The starting design was an 81-residue minibinder, modelled against a DUF4333 domain-containing protein from Actinomycetota.

The target, possibly one domain of that protein: MKTRALIAATFGLTMLLAACSNDETDYKENAQAFIMSDTVENAVGLTFTNAACTEPPSTDVGSKFQCTALGSDGVTYVFDLEIKDKDYYEVVGVAPKG

The starting binder: PIIPAFFFLPLWRYLPGPEALRVLRNQLRQYRELRRAAERSPRARRIYEDFRRRLREALPAFRERFPEAYRELEDEIAEVQ

Folding the sequences together gives this model.
Amino acid sequence: MKTRALIAATFGLTMLLAACSNDETDYKENAQAFIMSDTVENAVGLTFTNAACTEPPSTDVGSKFQCTALGSDGVTYVFDLEIKDKDYYEVVGVAPKG
Amino acid sequence: PIIPAFFFLPLWRYLPGPEALRVLRNQLRQYRELRRAAERSPRARRIYEDFRRRLREALPAFRERFPEAYRELEDEIAEVQ
């Protein structure tokens, strides 16, 4: 039994209102939140704000997308991301923008 | 749910000394957290092993560029070696 599907169906009205939302948008939104999370801050030593990501062109393994975010050092960084497995992506690069 | 992972990224390359010290200190903290997580998770084990390898590979360049910051963290760095 897919209990998670029933939970998603319980949010079905919300899902219907977000019918334009897709799995690529889920990656974008997940990455924006992750870059600004305490997990990244604790791992890197910078806080990041205004994270803005592109959608990956597909949800296939190997699909790449990017984010920008303002670091607490005043520098805007570009993050390179890649889907490595179903429902799993890695931050594979970071560098100052420009 | 979508699961992110964050591998070792030597951001200190783009930073002046005081900031580079803070970044390395946090990366050493992350190393220790991953080491603990690796005991309980094959995925965490893979991430830990890759992180440790990349960190070990980057430390000589850090020492050359930021010798004072390296000395401040020398005991913690030794735990990676």

Every structure and every effect on binding here was computed, not measured.

The binder laid a short strand alongside a target strand, its I3 and A5 making backbone hydrogen bonds with target D87, Y89 and V91. Binder P4 and F6 leaned on target F34, while L11, in the binder's first helix, settled against target V44, Y77 and V94. Each mutant was built on the best design so far, the working design, and compared with it.

## P4F/F6I/Q30R/F66N

In the binder's strand, P4 had touched target F34 and Y89, and F6 target F34, A43, V44 and V91. Binder Q30 only grazed target A43, and F66 had no lasting contact. Together, the substitutions were expected to hurt. No reliable pose emerged; reshaping the strand's hydrophobic face may have spoiled its fit, though no single change could be blamed.

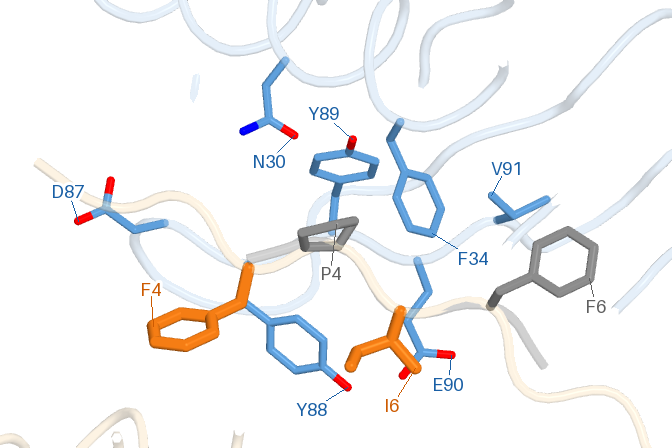
F6I and P4F near target F34, Y89 and V91, with old side chains gray, new ones orange and target residues blue. In every panel, a dashed line is a polar contact in that particular model; a bond that most other predictions lack is treated as absent in the text.

## Y14L/V23F

Binder Y14 had rested on target A95 and P96, while V23, in the second helix, brushed target V44. This pair was expected to hurt badly, and the binder could not be placed with confidence. Losing a broad aromatic surface, or crowding target V44, might explain it.

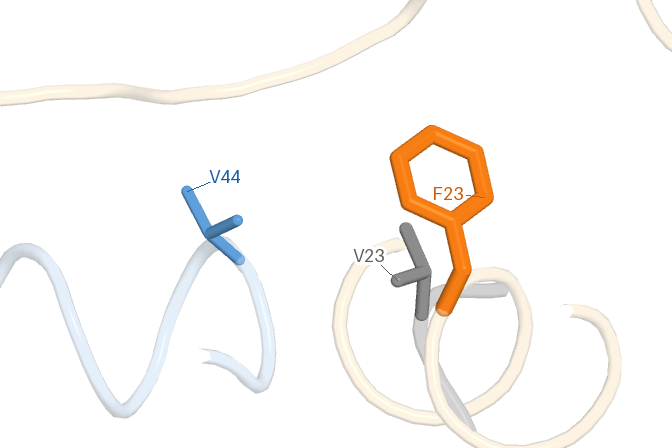
V23F beside target V44, with the mutant laid onto the earlier pose.

## F6L/N26M

Here leucine replaced the binder ring lying against target F34, A43, V44 and V91, and methionine replaced an asparagine touching target A43. The prediction was that this would hurt. With the pose uncertain, contacts offered no explanation, but keeping binder position 6 hydrophobic was evidently no guarantee.

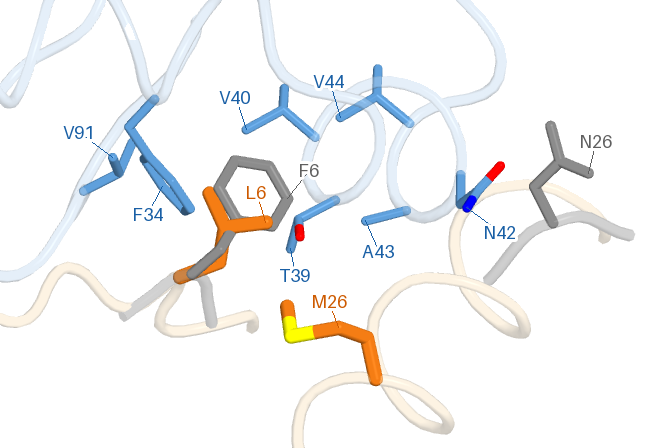
F6L and N26M with target F34, A43, V44 and V91.

## I2P

Binder I2, just ahead of the strand, had nestled among target D26, Y27, N30, D87 and Y89, its backbone hydrogen-bonded to that asparagine. Proline alone was expected to hurt. It gave no dependable pose, perhaps because proline stiffens the backbone, lacks an amide hydrogen and has less reach than isoleucine.

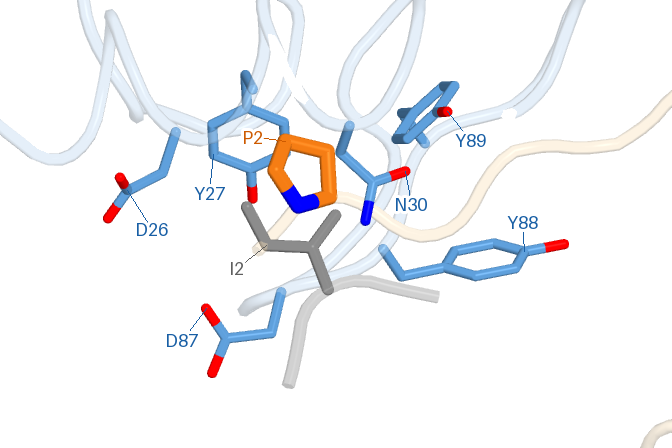
I2P laid onto the earlier pose, near target D26, Y27, N30 and Y89.

## F6A/P10A/A37E/F66H

Of these binder residues, only F6 had steadily touched the target, at F34, A43, V44 and V91. The combination was expected to help, and it became the working design. Binder A6 kept target F34 and V91, binder F8 gained target V40 and A43, and binder I2 reached target N22. Removing the ring may have made room for F8, although removing a helical proline could also have contributed.

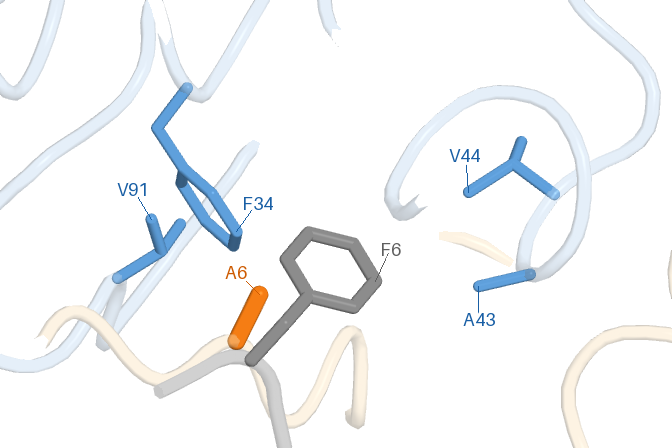
F6A among target F34, A43, V44 and V91.

## I2T/F8H

Binder I2 now lay against target N22, D26, Y27, N30 and Y89, and F8 against target V40, A43 and V44. Making both more polar was expected to hurt. The pose moved: T2 merely skimmed target N30, and although H8 made a backbone hydrogen bond with target V91, binder I3 lost its strand pairing and P4 left target F34. Hydrophobic side chains flanking the strand probably helped hold it in place.

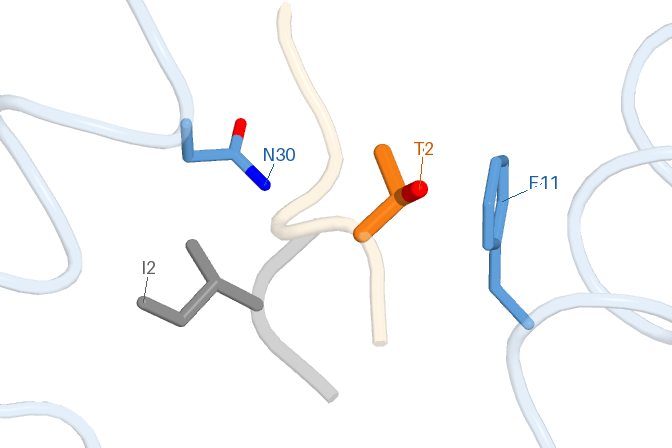
I2T with target F11 and N30, the old binder laid onto the new pose.

## F7Y

Binder F7, in the loop after the strand, had leaned on target E90. Adding just a hydroxyl was expected to hurt. Tyrosine kept that contact, but the binder shifted, separating its I2 from target N22 and breaking the salt bridge between its R43 and target D85. The cost apparently arose away from the substitution itself.

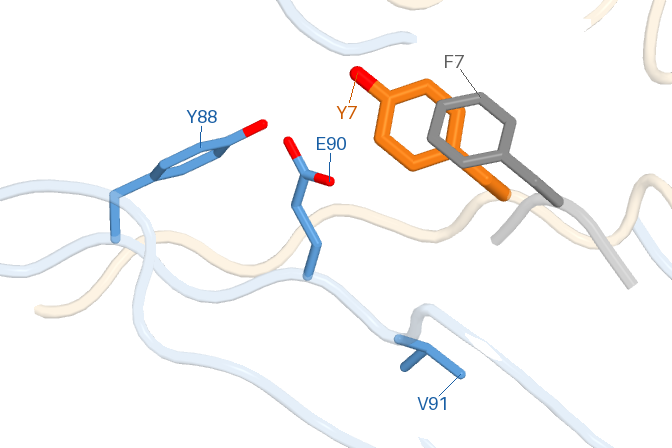
F7Y beside target Y88, E90 and V91.

## W12Y/A44I

Neither W12, in the binder's first helix, nor A44, in its third, had held a consistent target contact. These substitutions were expected to help, and both were carried forward. The new residues also stayed off the interface, but binder F7 traded its packing against target E90 for a backbone hydrogen bond with target V91. Binder D50 gained a salt bridge to target K84, which also came near the like-charged binder R54. The benefit was presumably indirect, through how the helices settled.

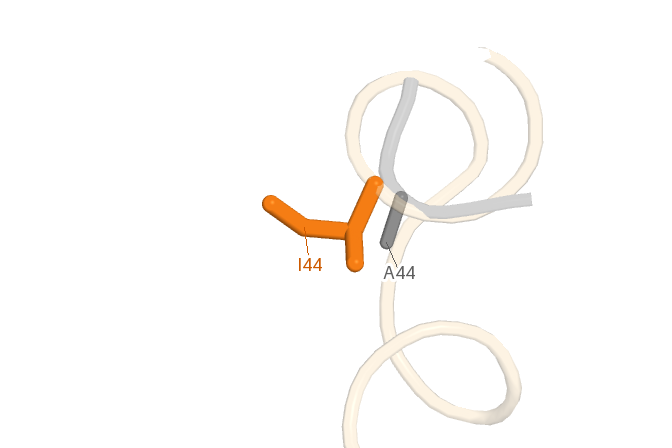
A44I, with no target residue close enough to draw.

## R13P

Binder R13, in the first helix, likewise had no regular partner on the target. Proline there was expected to help, and it joined the working design. It made no steady contact either, so the interface did not explain the gain.

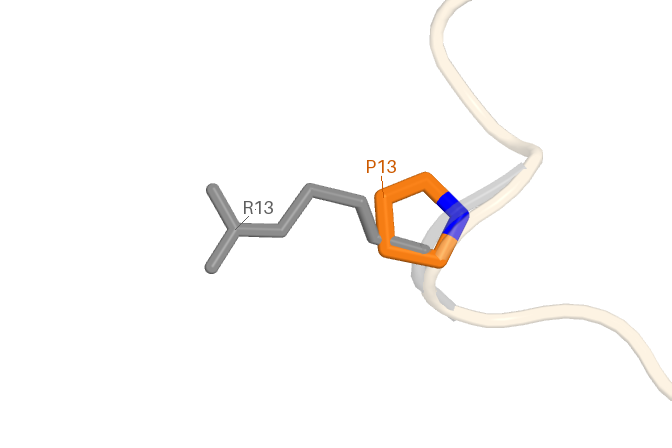
R13P, with no target residue within drawing range.

## F8M

By now binder F8 sat in a hydrophobic patch formed by target V40, V44, F79 and V94. A change to methionine was expected to hurt. It kept the rest of the patch but lost V94, suggesting that a flexible chain filled this space less well than a flat ring.

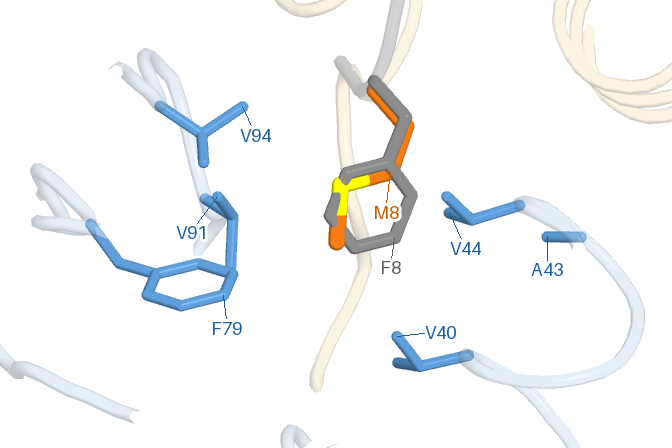
F8M amid target V40, V44, F79 and V94.

## P4T

Binder P4 had lain against the rings of target F34 and Y89. Threonine was expected to hurt a great deal. Yet it kept both contacts and added a hydrogen bond to the backbone of target Y89, while binder I2 lost its bond to target N30. Proline's rigidity may have positioned the neighbouring backbone, something a new hydrogen bond could not replace.

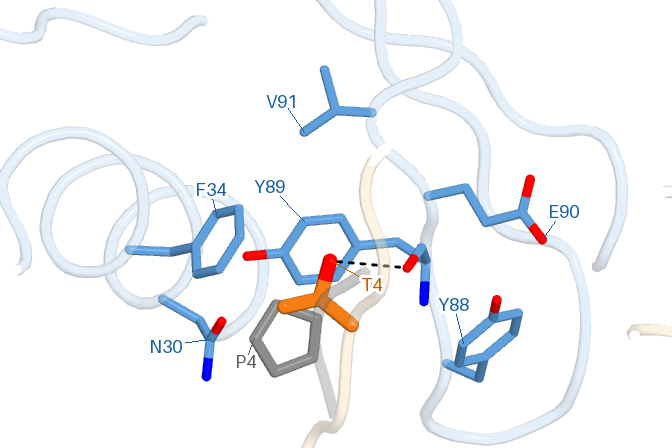
P4T with target N30, F34 and Y89.

## E19D/R22K

On the binder's second helix, E19 had touched target G45, and R22 had stretched over target A43, V44 and G45, hydrogen-bonding to the backbone of target N42. Though they preserved charge, these swaps were expected to hurt. Both new side chains made only glancing contact, and binder F8 lost target F79. Reach, and perhaps arginine's hydrogen-bonding head, seemed to matter beyond charge.

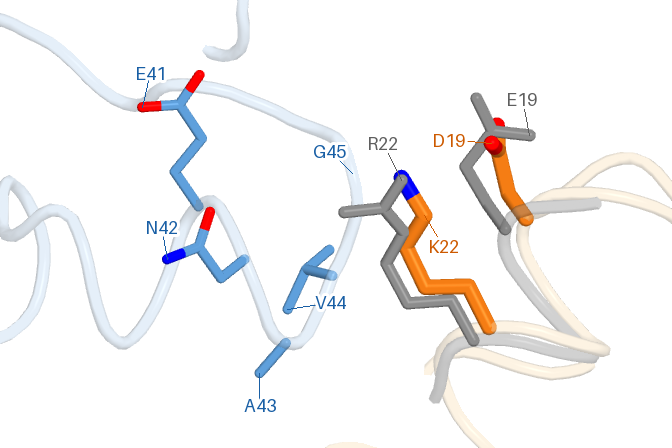
E19D and R22K along target N42, A43, V44 and G45.

## I3V

Binder I3 had paired its backbone with target D87 and Y89 and rested on target Y88. Valine was expected to make little difference, so the working design kept isoleucine. All those contacts survived, plausibly because both residues are branched, suit a strand and offer the same backbone.

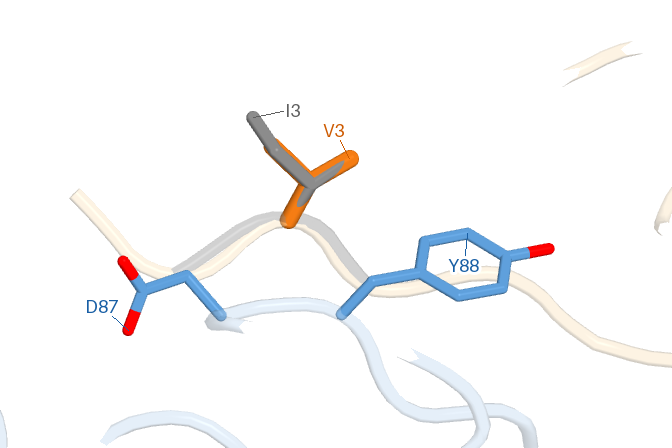
I3V next to target D87 and Y88.

## F7L/A10V/L11A/D50E

Binder F7 had bonded to the backbone of target V91, A10 had grazed target V92 through V94, L11 had met target V44, Y77 and V94, and D50 had paired with target K84. Changing them together was expected to hurt severely. No trustworthy pose remained. Trimming L11 could have emptied a hydrophobic contact, but its share could not be separated out.

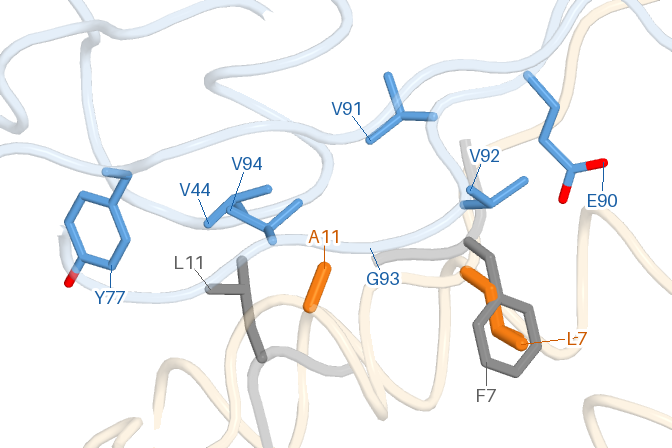
L11A and F7L laid onto the earlier pose, near target V44, Y77, V91 and V94.

## D50Y

Binder D50 had formed its salt bridge with target K84 while sitting near the like-charged target E90. Tyrosine was expected to hurt greatly. It lay against target E90 in a shifted pose, with the bridge gone, binder F7 no longer bonded to target V91 and binder F8 parted from target F79. The bridge was probably worth more than any relief from repulsion, though added bulk may also have mattered.

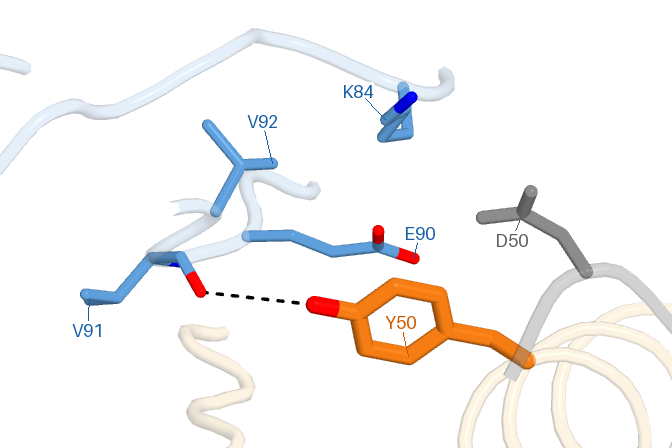
D50Y near target K84 and E90.

## A6I/R43H

Binder A6 had touched target F34 and V91, while R43 had bridged to target D85 and hydrogen-bonded to the backbone of target K86. This mutant was expected to hurt substantially. As the pose moved, I6 added target A43, H43 kept only a contact with target K86, and binder F7 and F8 lost target V91 and V40, respectively. Crowding by isoleucine, the missing salt bridge or both could have been responsible.

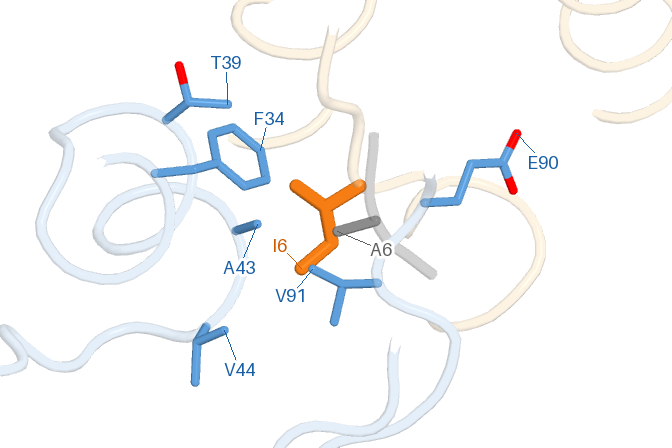
A6I among target F34, A43 and V91.

## What this target wanted

The best design carried F6A/P10A/W12Y/R13P/A37E/A44I/F66H, a set expected to help greatly relative to the start, and its modelled interface was confident.

Its sequence: PIIPAAFFLALYPYLPGPEALRVLRNQLRQYRELRREAERSPRIRRIYEDFRRRLREALPAFRERHPEAYRELEDEIAEVQ

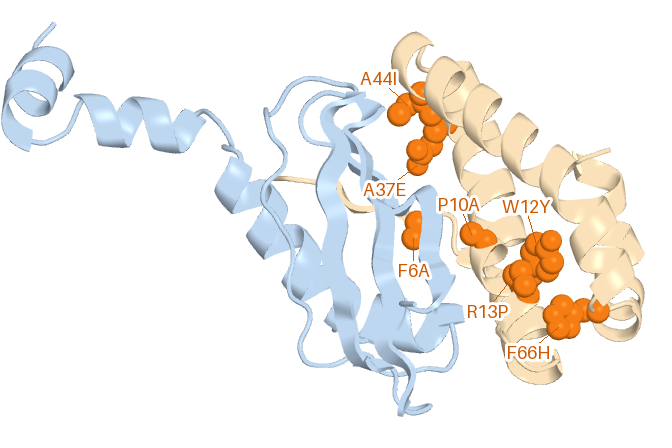
The whole final complex, target pale blue and binder pale orange, with side chains that differ from the start as orange spheres.

So what did the predictions favor? First came a binder strand paired with target D87, Y89 and V91, with isoleucine at position 2, proline at 4, and isoleucine or valine at 3. Alanine at 6 appeared in the best design, while mutants with leucine or isoleucine there lost ground, though always alongside other changes.

Beyond the strand, they favored phenylalanine at binder position 7 over tyrosine, and at 8 over methionine, with L11 and Y14 retained against the target's hydrophobic surface. Around that core they favored long side chains at binder E19 and R22, and complementary charges: binder R43 for target D85, and binder D50 for target K84.

They disfavored polar replacements around the strand, proline at position 2 and giving up those salt bridges. And since most of the retained substitutions lay off the interface, they also favored exploring the residues that supported it.